# Editing a nanobody against a HicB family antitoxin

The target is the type II toxin-antitoxin system HicB family antitoxin from Campylobacter cuniculorum.

Target sequence: MKKGQKYYTSLPYKMIVQKIEKSKYNEEEFVAFYKEYPKITGIGKSEVKAITELKKAFKEFIEQCLKNNVEIKEPILKEKKVKVMILMRQNTLKRIGEKVSNRSKFLDLAANYILDRGINLETD

Starting nanobody, numbered sequentially along the chain: QVQLQESGGGLVQPGGSLRLSCAASGSLFKFYALGWYRQPPGKQREWVATINSNGRTKYADSVKGRFAISRDNAKNTVYLQMNDLKPEDTAVYYCNADLGYESSWGQGTQVTVSS

Structure prediction before any mutation:
Amino acid sequence: MKKGQKYYTSLPYKMIVQKIEKSKYNEEEFVAFYKEYPKITGIGKSEVKAITELKKAFKEFIEQCLKNNVEIKEPILKEKKVKVMILMRQNTLKRIGEKVSNRSKFLDLAANYILDRGINLETD
Amino acid sequence: QVQLQESGGGLVQPGGSLRLSCAASGSLFKFYALGWYRQPPGKQREWVATINSNGRTKYADSVKGRFAISRDNAKNTVYLQMNDLKPEDTAVYYCNADLGYESSWGQGTQVTVSS
């Protein structure tokens, strides 16, 4: 059976709720969004209202994606890591070590920064 | 992937006005955060304005009070009304549609402000 509305709305998307520091009219407002879809938001004068609006917006988003056969990103529950051997210049490792204590995490973050932004590196 | 097409650029005198339009494909338009960016001659692309899916707007300081971004979800279109144009507003203007981890760009439309 195809994944449907109930499947996606039951997935553990990470919800973030934040107070909007200062509105133009000095009113207290809250914004809610899922980390995986930060541009789909709910806004309200209370946390509960913001969450309610987010859930409505997300449910509608899922419905439209399913109707139009658009892929829906699922939350990453657990990052799976693999051990790999790489060859790296000794000075590069030294420079990394002077900045961070976890070299593997640094390299993963740096690689994803490059990949996410489409930065073209010359690698032969 | 949403496809974007800008229009409305042209040559205008200082103090003049233009309205840029960006037509988008697809039924997901209302969920996107929409924005306008510009690339002045010889400079990097810079942010101009954003309108989120809830209608909230933000503007770069250099255009605040002179430019207005709006959206029409029924027409899948985002607009940039540019008033009191100055020579420094000369640039290629790009439309952007953003869902967070994926975004799309238009081809750009030239705006030239010259006496």

All structures and binding changes here are computed, and none is confirmed by measurement.

## Y101V

The Y101V mutant is predicted to bind about as well as the starting design, which remains the reference. In CDR3, Tyr101 rests against the target's Lys73. Valine keeps that contact and also reaches the target's Tyr37, so the aromatic ring seems dispensable.

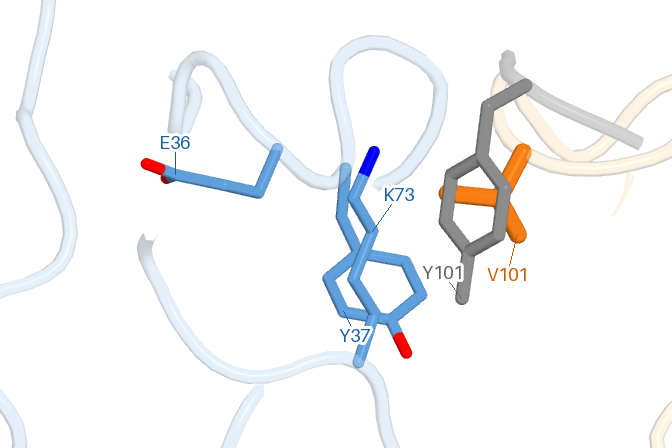
Y101V near the target's Tyr37 and Lys73, with the old side chain in gray, the new in orange and target residues in blue. The close-ups each come from a single predicted structure, whose polar contacts are dashed; some don't hold up in repeat predictions, and the text doesn't count them.

## R56W

In this binder, R56W leaves predicted binding about the same and is not kept. Arg56, in CDR2, forms a salt bridge with the target's Glu29 and lies against its Ile43. Tryptophan trades the bridge for contact with the target's Ile20 and Asn26, including a hydrogen bond to Asn26. The gains and losses probably cancel.

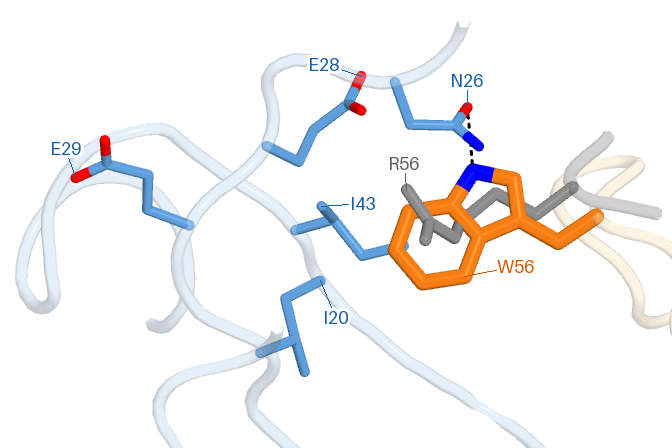
R56W among the target's Ile20, Asn26, Glu29 and Ile43.

## N54H

Engineered into the reference, N54H tightens predicted binding and is carried forward. Like asparagine, histidine at this CDR2 position hydrogen-bonds to the target's Thr41, backbone included, and touches its Ile43. The ring also packs against Thr41, which may outweigh the loss of a hydrogen bond from the binder's Ser53 to the backbone of the target's Lys39.

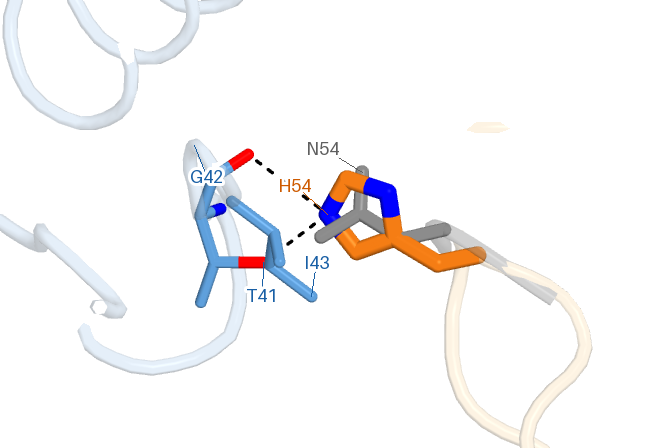
N54H beside the target's Thr41, Gly42 and Ile43.

## D98A

The D98A variant is predicted to bind far worse and is discarded. Asp98, in CDR3, sits against the target's Lys39 and forms a salt bridge with it. The mutant yields no reliable model of the complex, but alanine cannot pair with a charge, suggesting that this bridge is an anchor.

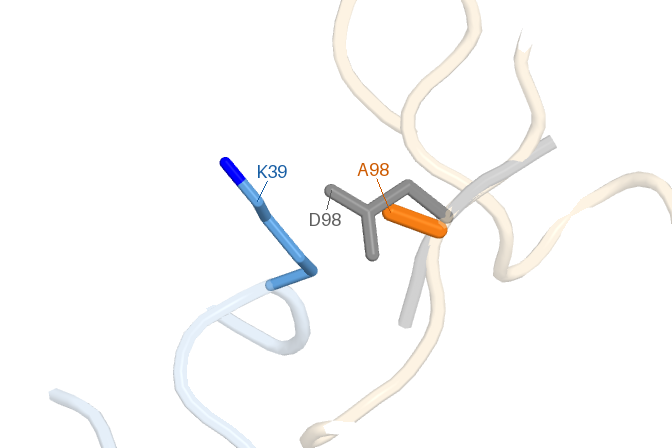
D98A next to the target's Lys39.

## F31R

F31R sharply reduces predicted binding, so the reference stands. Phe31, in CDR1, lies against Glu60, Phe61 and Gln64 on a target helix. Arginine might seem a good partner for Glu60, yet no dependable pose emerges. A flexible, charged chain probably cannot replace the ring's nonpolar packing.

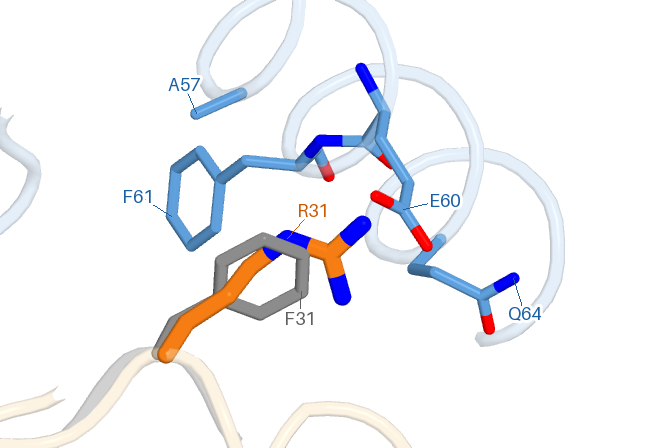
F31R, laid onto the earlier design's pose, near the target's Glu60, Phe61 and Gln64.

## L99G

Introduced into the reference, L99G greatly loosens predicted binding and is dropped. Leu99, in CDR3, nestles against the target's hydrophobic Ile40 and Phe61. The mutant cannot be placed with confidence, but removing this side chain would likely leave a gap and make the loop floppier.

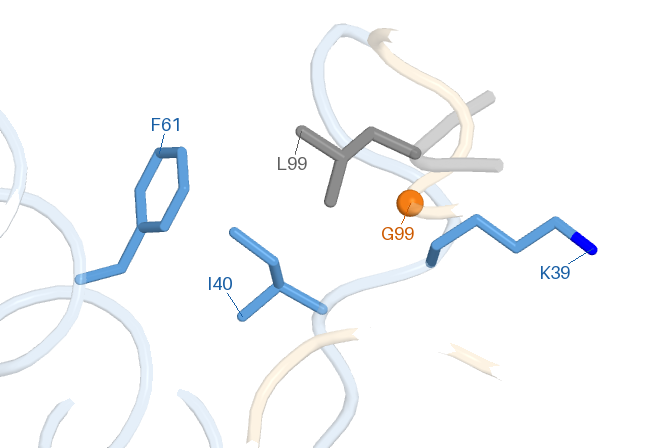
L99G near the target's Lys39, Ile40 and Phe61.

## S27M

The S27M mutant is predicted to bind worse and is set aside. Ser27, in CDR1, hydrogen-bonds to the target's Asn68. Methionine's longer, nonpolar side chain is poorly suited to that job, a plausible cause, although its own placement is uncertain.

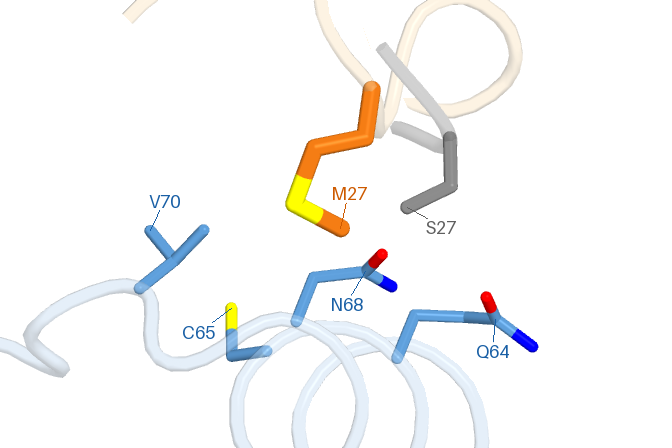
S27M near the target's Gln64, Cys65, Asn68 and Val70.

## G100E

In this binder, G100E reduces predicted binding and is not kept. Gly100, in CDR3, only grazes the target's Pro38 and Lys39, and the mutant has no trustworthy pose. Those slight contacts do not explain the loss, though glutamate's bulk or charge may be hard to accommodate.

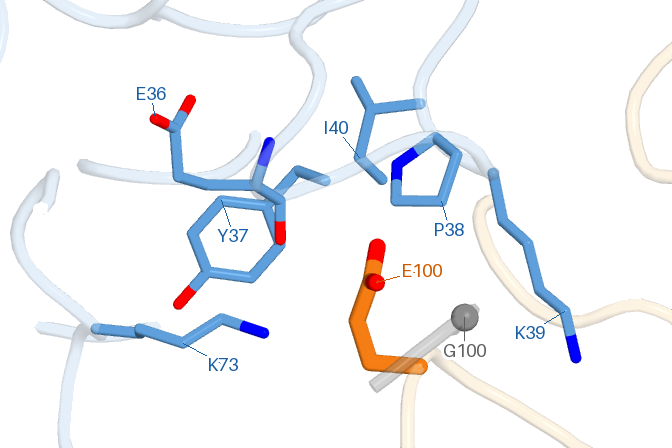
G100E near the target's Tyr37, Pro38 and Lys39.

## S53E

Engineered into the reference, S53E greatly weakens predicted binding and is discarded. Ser53, in CDR2, now only brushes the target's Lys39 and Thr41. Despite the nearby lysine, glutamate gives no convincing complex. A carboxylate may be unwelcome beside the target's backbone carbonyls, to which it cannot donate hydrogen bonds.

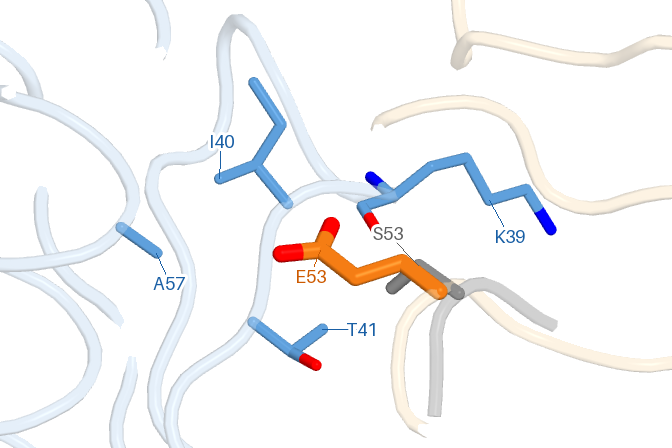
S53E near the target's Lys39, Ile40 and Thr41.

## L28I

The L28I variant is predicted to bind about the same, and leucine stays. Leu28, in CDR1, touches the target's Phe61, Gln64, Cys65 and Val70, whereas isoleucine retains only Gln64. A shrinking footprint does not always cost predicted binding, and the contacts do not reveal why.

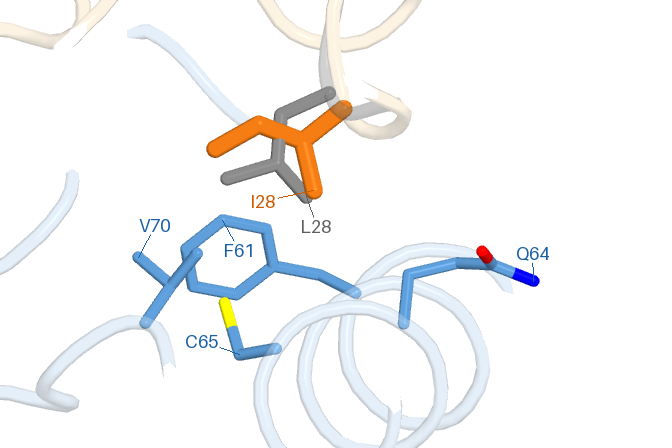
L28I among the target's Phe61, Gln64, Cys65 and Val70.

## K30Y and Y101H

Together, K30Y and Y101H reduce predicted binding, and neither is kept. Lys30, in CDR1, forms a salt bridge with the target's Glu60, while the binder's Tyr101 leans on the target's Lys73. Losing the bridge is a possible cause, but the mutant's pose is unresolved and neither edit is tested alone.

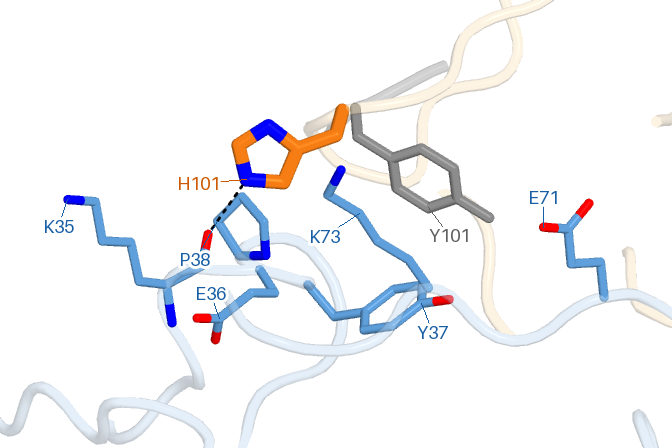
Y101H near the target's Glu36, Tyr37 and Lys73.

## S53R

Added to the reference, S53R greatly tightens predicted binding and is carried forward. Where serine hardly meets the target, arginine packs against its Ile40 and hydrogen-bonds to the backbone of its Thr41. Arginine combines a long aliphatic stem with a tip that donates hydrogen bonds. Given glutamate's result, that chemistry probably matters more than length alone.

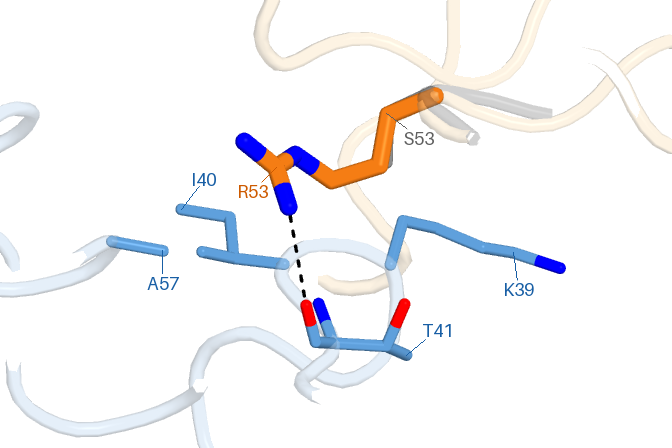
S53R beside the target's Lys39, Ile40 and Thr41.

## G100S and Y101N

The mutant with G100S and Y101N is predicted to bind better and becomes the reference. Ser100 settles against the target's Tyr37, going beyond glycine's glancing contacts. Asn101 gives up tyrosine's contact with the target's Lys73 and hydrogen-bonds to its Lys39, while the binder's unchanged Glu102 gains a salt bridge with Lys73. This polar network may explain the gain, but neither edit can be credited alone.

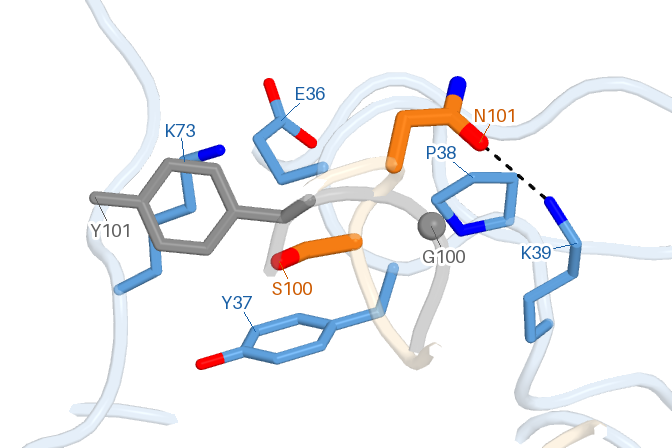
G100S and Y101N near the target's Tyr37, Lys39 and Lys73.

## R53I and S100R

In this binder, R53I with S100R sharply reduces predicted binding, so both are dropped. Ile53 still touches the target's Ile40 but loses arginine's hydrogen bond to the Thr41 backbone. Arg100 keeps contact with the target's Tyr37 and reaches its similarly charged Lys73. Meanwhile, the binder's Leu99 and Asn101 lose their hydrogen bonds to the target's Lys39, and its Glu102 loses the bridge to Lys73. Either edit, or both, could be responsible.

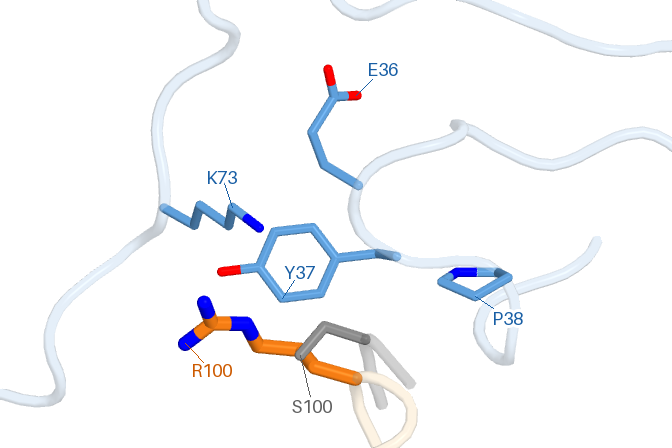
S100R near the target's Tyr37 and Lys73.

## K30R

Engineered into the reference, K30R roughly preserves predicted binding and is not adopted. Lysine forms a salt bridge with the target's Glu60, whereas arginine only skims Glu60 and Gln64. The bridge itself therefore seems nonessential, though the retained positive charge may still help.

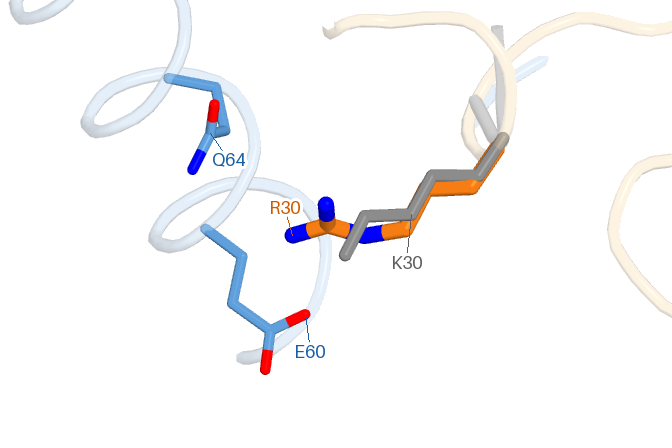
K30R near the target's Glu60 and Gln64.

## S27N and S100A

The variant with S27N and S100A is predicted to bind worse and is set aside. Asn27 keeps the hydrogen bond to the target's Asn68 and adds packing there. Ala100 still touches the target's Tyr37, and its backbone hydrogen-bonds to the target's Lys73. However, the binder's Leu99 and Asn101 lose their hydrogen bonds to the target's Lys39. That may outweigh the gains, though the edits cannot be separated.

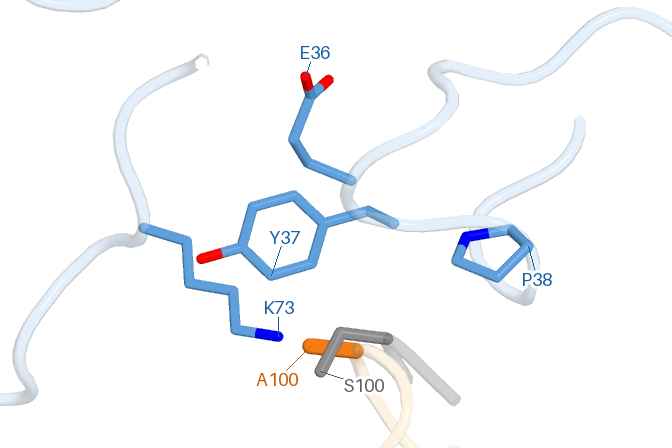
S100A near the target's Tyr37 and Lys73.

## F31L and L99F

Together, F31L and L99F greatly reduce predicted binding, and the reference stands. The binder's Phe31 and Leu99 both contact the target's Phe61, and Leu99 also lies against its Tyr37 and Ile40 and shares a backbone hydrogen bond with its Lys39. The swap stays hydrophobic yet gives no reliable pose, suggesting that shape matters at one or both positions.

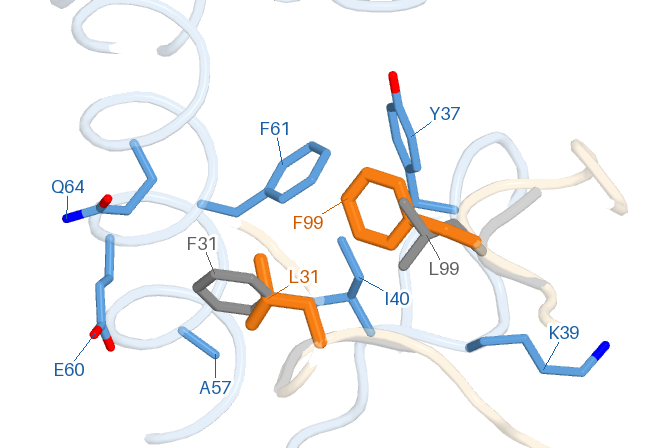
F31L and L99F, laid onto the earlier design's pose, near the target's Tyr37, Ile40 and Phe61.

## What this target wants from a binder

The best design carries S53R, N54H, G100S and Y101N. It is predicted to bind far better than the start, with a confidently modelled interface.

Final sequence: QVQLQESGGGLVQPGGSLRLSCAASGSLFKFYALGWYRQPPGKQREWVATINRHGRTKYADSVKGRFAISRDNAKNTVYLQMNDLKPEDTAVYYCNADLSNESSWGQGTQVTVSS

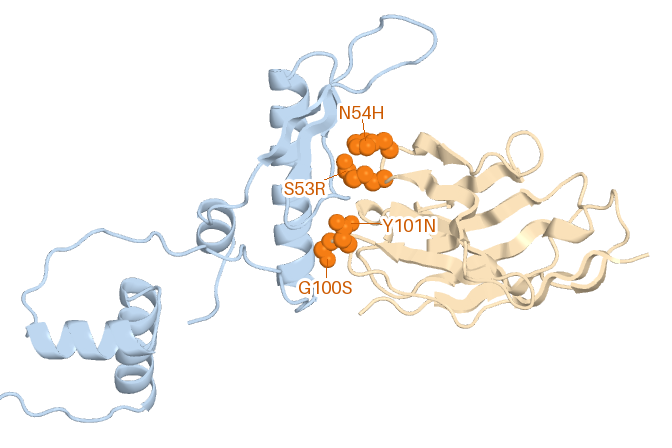
The final complex, with the target in pale blue, the binder in pale orange and side chains that differ from the start as orange spheres.

The predictions favor a hydrophobic core, with the binder's Phe31 and Leu99 fitted around the target's Phe61, and an acidic Asp98 paired with the target's Lys39. In CDR2, they favor Arg53 and His54, which both pack and hydrogen-bond along the target's Ile40 to Ile43 stretch. In CDR3, they favor the small, polar pair Ser100 and Asn101, alongside which the binder's Glu102 reaches the target's Lys73. Ser27 suits the target's Asn68, while binder positions 28, 30 and 56 tolerate isoleucine, arginine and tryptophan, respectively.

The predictions argue against removing the binder's side chains at 98 or 99, putting arginine at 31, swapping the residues at 31 and 99, or placing glutamate at 53 or 100 or methionine at 27. They also discourage edits that gain a local contact while breaking CDR3's hydrogen bonds to the target's Lys39.